# Antibody Fv variants against a Caulobacter anti-anti-sigma factor

This site on the Caulobacter anti-anti-sigma factor poses a mixed chemical problem. Its helices place nonpolar side chains close to both acidic and basic ones, while its glycine-containing loops expose backbone. A binder has to cover the nonpolar surface and compensate the polar groups it removes from water.

Target sequence: MGNGLSNISEYTVKLSGSLTVATIAEAYQSLVTGLDRGEPVVVDLDAVVEADLTLAQLLESARRTAAERGQALRLEKPAEGAVLQVLERGGFLDPGDADRVHFWCGEQ

Starting Fv: VH: EVQLVQSGAEVKKPGASVKVSCKASGYTFTNGLMHWVRQAPGQGLEWIGGIAPFDGNTRYRRKFQGRVTMTADTSTSTVYMELSSLRSEDTAVYYCARSIKHYIDYWGQGTLVTVSS VL: DVQVTQSPSSLSASVGDRVTITCRSSQSLEESFFGNGLSWYLHKPGKAPQLLIYEISNRASGVPDRFSGSGSGTDFTLTISSLQPEDFATYYCMQGYNSPYTFGQGTKVEIK

The predicted pose of the binder on its target:
């Protein structure tokens, strides 16, 4: 794997706690801060304990914005647990958008 | 300091192809987009297309779709633009140009491509 | 596709004059996560274009403060508050909101 060669510098956006319509503003601001750097961004959802469709919509918007600007944006790990259930209920994993499915599920 | 250094001038006949290179240094090559913009004599700036080096995705202005191919080589930090089926109207200075956000902040020195019968 | 249109196409002015150039976009250039996608460039014959203003009003590094940008909605203005001999050039606005990225037609500024 890695054998001493420097990797590309990445900026990690760690999201945590409850990420619902009432509480999403801080997550939005964290994403703005990370994306504004122009470097690759990695989103870490490990500390998220509650989510609703608002989180899925926020990250979908961020994914599209980053892609338009040629900026890499990925999850540290594939979506799981409550986040995955929200995505399934919201139709974010429909097979018609391979880039969106790859973003959330990490295949390839 | 960001630098974009392009290959030298080219003279081509109609119907030929040209491949222009743009070597980047001074920043992380896989950040942002590399654009290609041209200026024909007496004309304004015209966006041709762009490539995201991190995944190779390209976008081309519709009028160039089917005639232009952009590629990136991350091992050499170099972007290429190939324009085929050349016509006299393709005579122009071709620039590579970098964006990290939604504006171009650095430009290559330009490459004159002359298409003459 | 998003279009941007400049006026005037050319102008002549004296050193010390205040010069304004306008740019209009066919739609808003505001993006959900970031600022406005409107930028301005200077282009002299034989040289590469140079970024002057990004996000409507932010001067790029090394750009003299006689250059300023303003605007809102779809109407934008580049102002040179006191024209200098080195400001003889063609000026372009560009929208970077969405591909295909588009430039205005250009404004050639000639010094009398």

Every structure and binding outcome here is a computed prediction, not a measurement. The prefixes H: and L: mark the binder's heavy and light chains, target residues have no prefix, and numbering is sequential along each chain. Each variant is made from, and compared with, the working design, the best one up to that point.

## H:Arg59 to Ile and L:Glu31 to Asp

This variant's engagement with the target likely fades. In the starting design, H:Arg59 forms a salt bridge with Glu68 and hydrogen bonds to the backbone of Ala67 and Glu68, while L:Glu31 hydrogen bonds to Thr65. Isoleucine cannot make such bonds and aspartate has less reach, so either mutation could be responsible. The variant has no reliable pose.

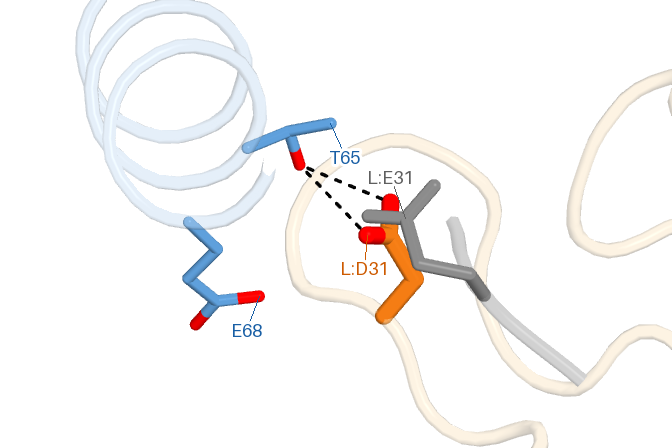
L:Glu31 to Asp near Thr65 and Glu68, with the old side chain gray, the new one orange and target residues blue. In every panel, a dashed line is a polar contact in that particular model; some don't hold up in repeat predictions, and the text doesn't count them.

## L:Tyr97 to Leu and L:Ser99 to Trp

This pair is a predicted loss for binding. In CDR-L3, L:Tyr97 only grazes Glu68, whereas the backbone of L:Ser99 hydrogen bonds to it. A bulky tryptophan might displace that backbone, but the variant cannot be placed with confidence and neither mutation is tested alone.

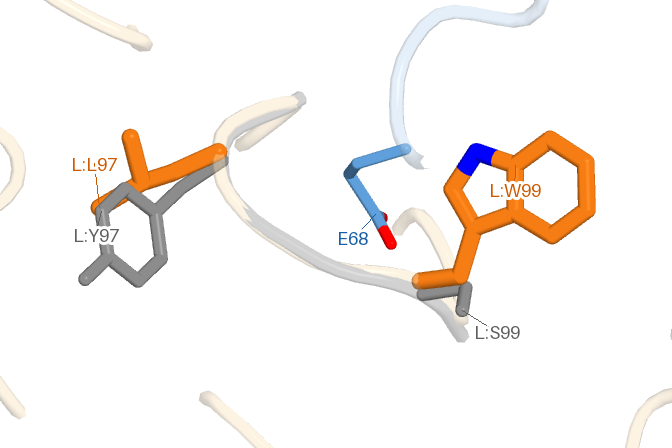
L:Tyr97 to Leu and L:Ser99 to Trp near Glu68, overlaid on the earlier pose.

## H:Arg59 to Ile and L:Phe33 to Leu

With these mutations, the binder is expected to grip the target less well. L:Phe33 lies against Tyr28, Leu35, Leu58, Ser61, Ala62 and Thr65. Leucine may cover less of this broad helical patch, and the polar bonds of H:Arg59 are given up too. No dependable structure shows which matters more.

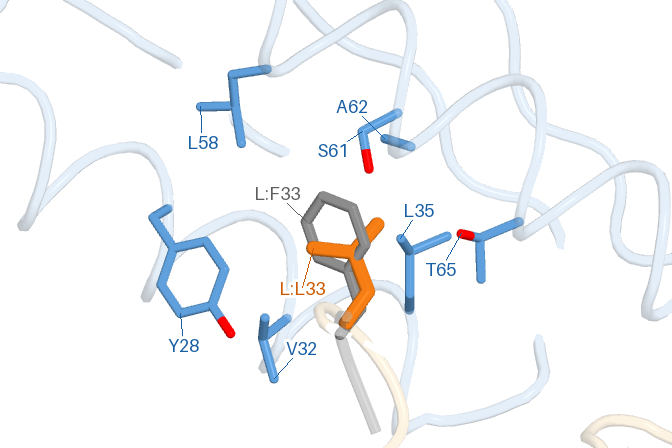
L:Phe33 to Leu among Tyr28, Leu35, Leu58, Ser61, Ala62 and Thr65.

## H:Phe54 to Val

This mutation is predicted to be affinity-reducing. The ring of H:Phe54, in CDR-H2, rests on the target loop formed by Gly70, Gln71 and Ala72. The variant's pose is uncertain, but a short, branched valine probably cannot span that surface.

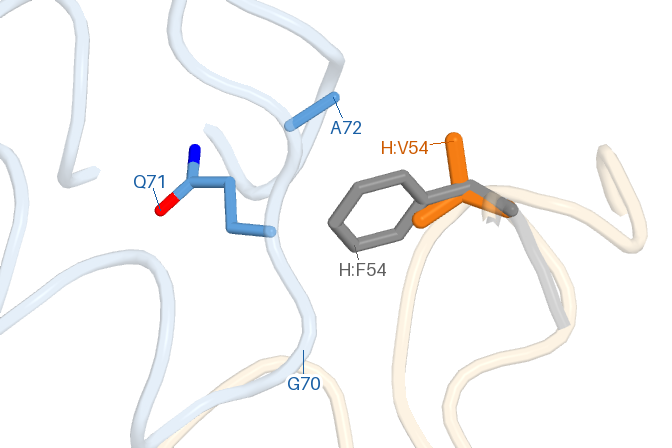
H:Phe54 to Val beside Gly70, Gln71 and Ala72, overlaid on the earlier pose.

## L:Asn98 to Glu

Engagement with the target likely intensifies. L:Asn98, in CDR-L3, has only marginal contact with Glu68, and the glutamate finds no lasting partner. Elsewhere, H:Arg59 loses its salt bridge to Glu68, and L:Tyr101 loses its hydrogen bond to that residue's backbone. The contacts do not explain the gain. This variant becomes the working design.

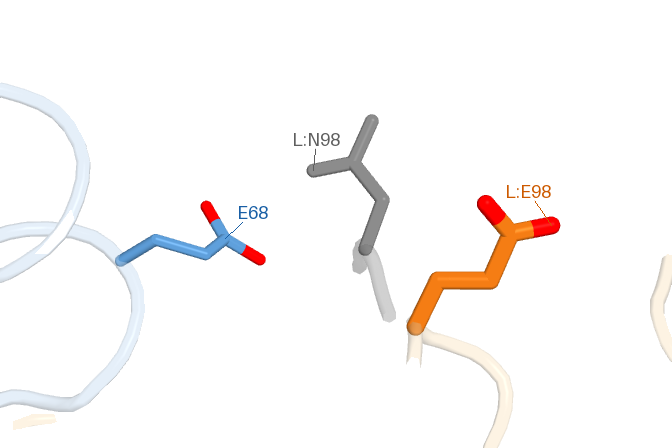
L:Asn98 to Glu, shown with Glu68.

## H:Thr28 to Ile and H:Arg59 to Val

The prediction counts this pair as a setback for binding. H:Thr28 brushes Asn7 and Ile8, while its replacement makes no consistent contact. H:Arg59 hydrogen bonds to the Glu68 backbone, but the valine sits against Asp36 in a different pose. The arginine may therefore help orient the binder, although the two mutations are not separated.

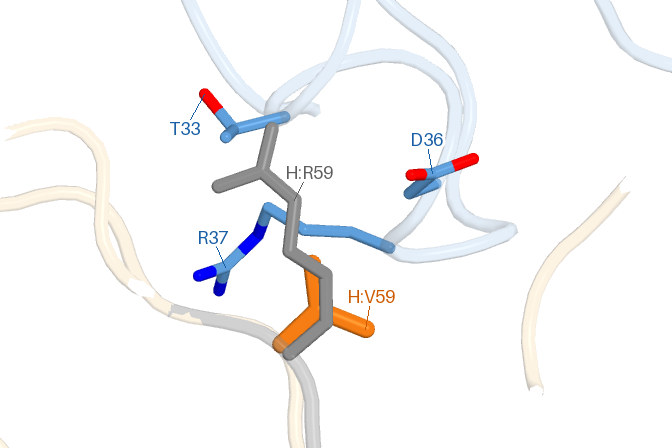
H:Arg59 to Val near Thr33, Asp36 and Arg37, with the earlier binder overlaid on the new pose.

## L:Glu31 to Asp

With this mutation alone, the modelled grip is far weaker. In the working design, L:Glu31 of CDR-L1 now forms a salt bridge with Arg69. Aspartate keeps the charge but is one methylene shorter, which suggests that reach matters here. No trustworthy pose emerges.

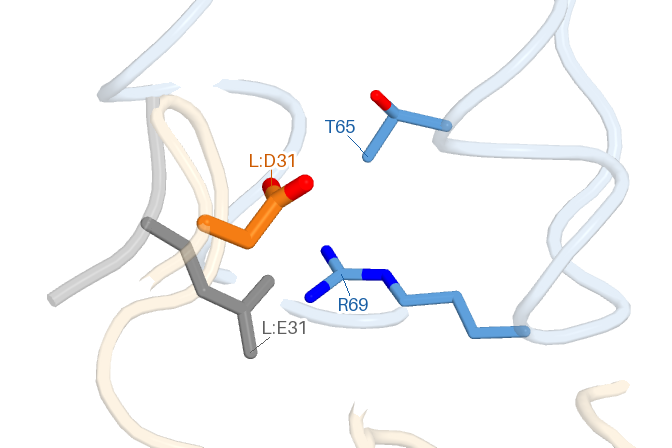
L:Glu31 to Asp beside Thr65 and Arg69.

## H:Leu33 to Asn

The computation classes this mutation as strongly affinity-reducing. H:Leu33, in CDR-H1, presses against Arg69 and Gly70. Asparagine is similar in size but polar, and its amide is probably costly to bury there. The variant's own contacts remain unresolved.

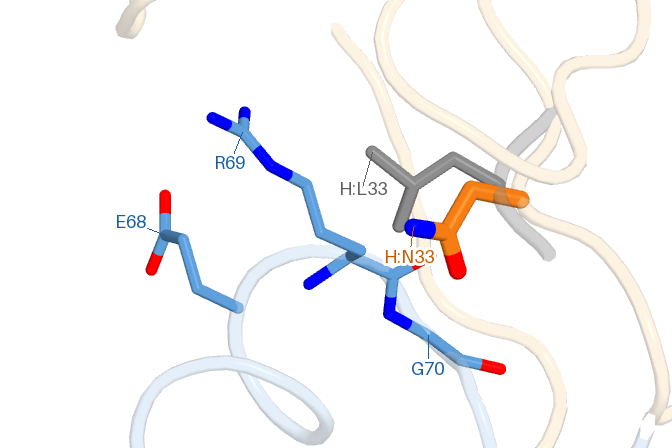
H:Leu33 to Asn near Glu68, Arg69 and Gly70, overlaid on the earlier pose.

## H:Asn31 to Asp and H:Leu33 to Ser

This variant's engagement likely fades sharply. H:Asn31 hydrogen bonds to the Gly38 backbone and touches Pro40. Aspartate lacks the amide donor and would bring negative charge near Glu39, while serine removes most of the leucine's nonpolar surface. Either could account for the loss, and the model settles on no clear pose.

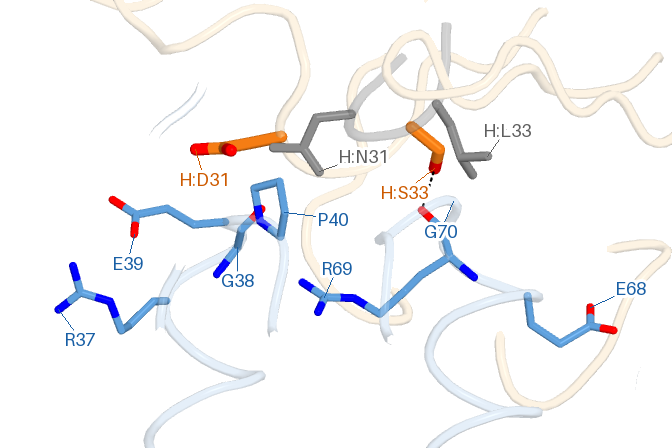
H:Asn31 to Asp and H:Leu33 to Ser with Gly38, Glu39, Pro40, Arg69 and Gly70.

## H:Arg59 to Asn and L:Phe34 to Leu

This pair is a large predicted loss for binding. H:Arg59 reaches the Glu68 backbone, and L:Phe34 covers Leu35, Asp36, Thr65 and Arg69. Both replacements are smaller and may fall short of these partners. Their separate effects are unknown, as is the variant's placement.

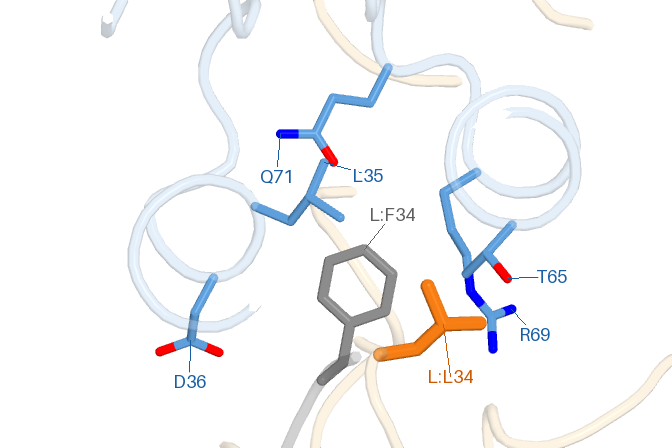
L:Phe34 to Leu near Leu35, Asp36, Thr65 and Arg69, overlaid on the earlier pose.

## H:Gly32 to Asn

With this mutation, the binder is expected to hold the target much more weakly. H:Gly32 and Gly70 share a hydrogen bond between their backbones. Adding a side chain may crowd this close approach or reshape CDR-H1, though there is no reliable pose to confirm either.

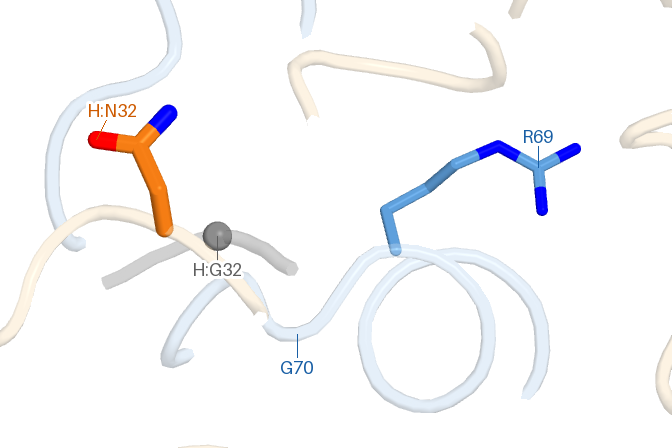
H:Gly32 to Asn beside Arg69 and Gly70.

## H:Lys101 to Arg

This exchange is predicted to reduce affinity greatly. H:Lys101, in CDR-H3, forms a salt bridge with Asp36, hydrogen bonds to its backbone and lies against Asp36 and Gly38. Arginine retains the charge, so its larger, flat guanidinium group may simply fit poorly. Where the variant would sit is unclear.

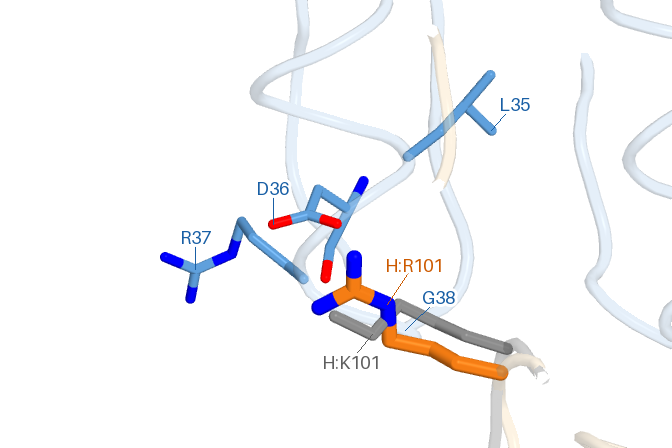
H:Lys101 to Arg near Leu35, Asp36, Arg37 and Gly38, overlaid on the earlier pose.

## H:His102 to Glu and L:Ser32 to Glu

Engagement likely intensifies greatly. H:His102 scarcely reaches Arg69, whereas the glutamate lies against it and forms a salt bridge. L:Ser32 makes a backbone hydrogen bond to Tyr28, but its replacement has no stable contact at this stage.

The pose also shifts. H:Asn31 trades its hydrogen bond to Gly38 for packing, the bonds from H:Gly32 to Gly70 and from H:Arg59 to Glu68 disappear, and H:Lys101 moves against the like-charged Arg69. The new salt bridge is a plausible source of the gain and may offset that repulsion, but neither mutation is isolated. Both enter the working design.

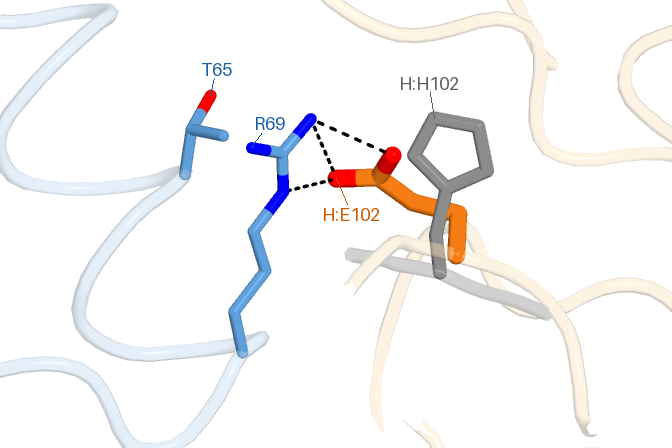
H:His102 to Glu near Thr65 and Arg69, with the earlier binder overlaid on the new pose.

## H:Asn31 to His and L:Phe33 to Ser

The prediction goes against this pair for binding. Histidine extends the contact at H:31 from Gly38 to Glu39 as well. However, L:Phe33 covers Tyr28, Gln57, Leu58 and Ser61 and makes a backbone hydrogen bond to Tyr28, while serine only skims Tyr28, Ser61 and Thr65. L:Glu31 also loses a salt bridge it now makes with Arg64. These light-chain losses probably outweigh any benefit from histidine.

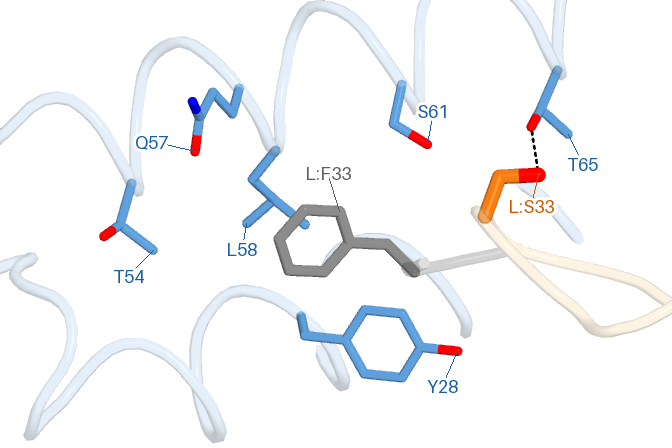
L:Phe33 to Ser among Tyr28, Gln57, Leu58, Ser61 and Thr65.

## H:Asn31 to Phe and L:Gly35 to Arg

With these mutations, the binder is predicted to grip the target better. Phenylalanine spans Gly38 and Glu39, where asparagine meets only Gly38. L:Gly35 has no regular partner, but arginine rests on Thr65 and hydrogen bonds to it. The added contacts appear to outweigh two losses: the packing of H:Glu102 against Arg69, whose salt bridge persists, and the salt bridge between L:Glu31 and Arg64. Both mutations are kept, with their individual contributions unknown.

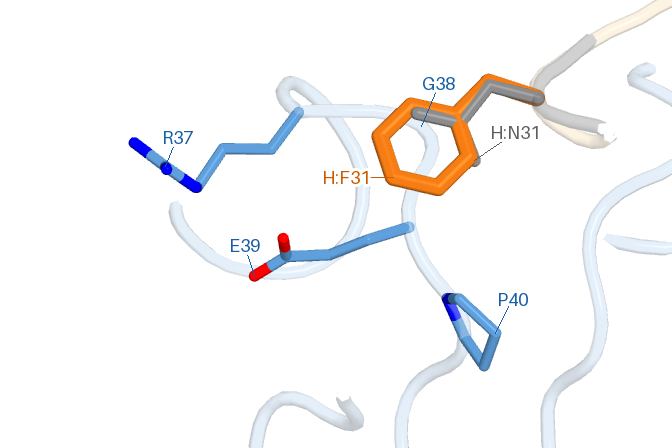
H:Asn31 to Phe beside Arg37, Gly38, Glu39 and Pro40.

## The resulting design and the target's preferences

The best design overall combines L:Asn98 to Glu, H:His102 to Glu, L:Ser32 to Glu, H:Asn31 to Phe and L:Gly35 to Arg. Its predicted binding is far better than that of the starting design, and its interface is modelled with confidence.

Final Fv: VH: EVQLVQSGAEVKKPGASVKVSCKASGYTFTFGLMHWVRQAPGQGLEWIGGIAPFDGNTRYRRKFQGRVTMTADTSTSTVYMELSSLRSEDTAVYYCARSIKEYIDYWGQGTLVTVSS VL: DVQVTQSPSSLSASVGDRVTITCRSSQSLEEEFFRNGLSWYLHKPGKAPQLLIYEISNRASGVPDRFSGSGSGTDFTLTISSLQPEDFATYYCMQGYESPYTFGQGTKVEIK

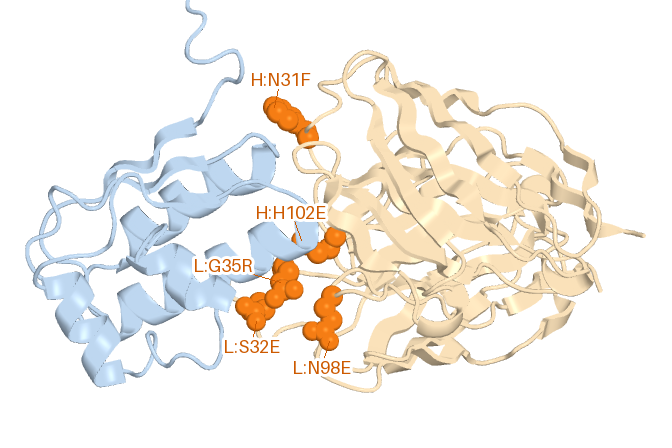
The whole final complex, with the target pale blue, the binder pale orange and side chains that differ from the start as orange spheres.

The predictions favor broad nonpolar coverage of both the helices and the loops. Aromatic rings at L:33 and L:34 cover the helical patch around Tyr28, Leu58 and Ser61. H:Leu33, H:Ala52 and H:Phe54 surround Gly70, and a ring at H:31 is accommodated against Gly38 and Glu39.

They also favor well-placed polar partners: lysine at H:101 for Asp36, glutamate at H:102 for Arg69, and hydrogen bonds from L:Arg35 to Thr65, L:Glu32 to Ser61 and the L:Ser99 backbone to Glu68. Glutamate is preferred to asparagine at L:98, although it makes no steady contact.

Single mutations argue against shrinking H:Phe54, making H:Leu33 polar or putting asparagine in place of H:Gly32. They also show that conserving charge is not enough at L:Glu31 or H:Lys101. Paired mutations give less direct reasons to avoid replacing H:Arg59, enlarging L:Ser99 or removing the rings of L:Phe33 and L:Phe34.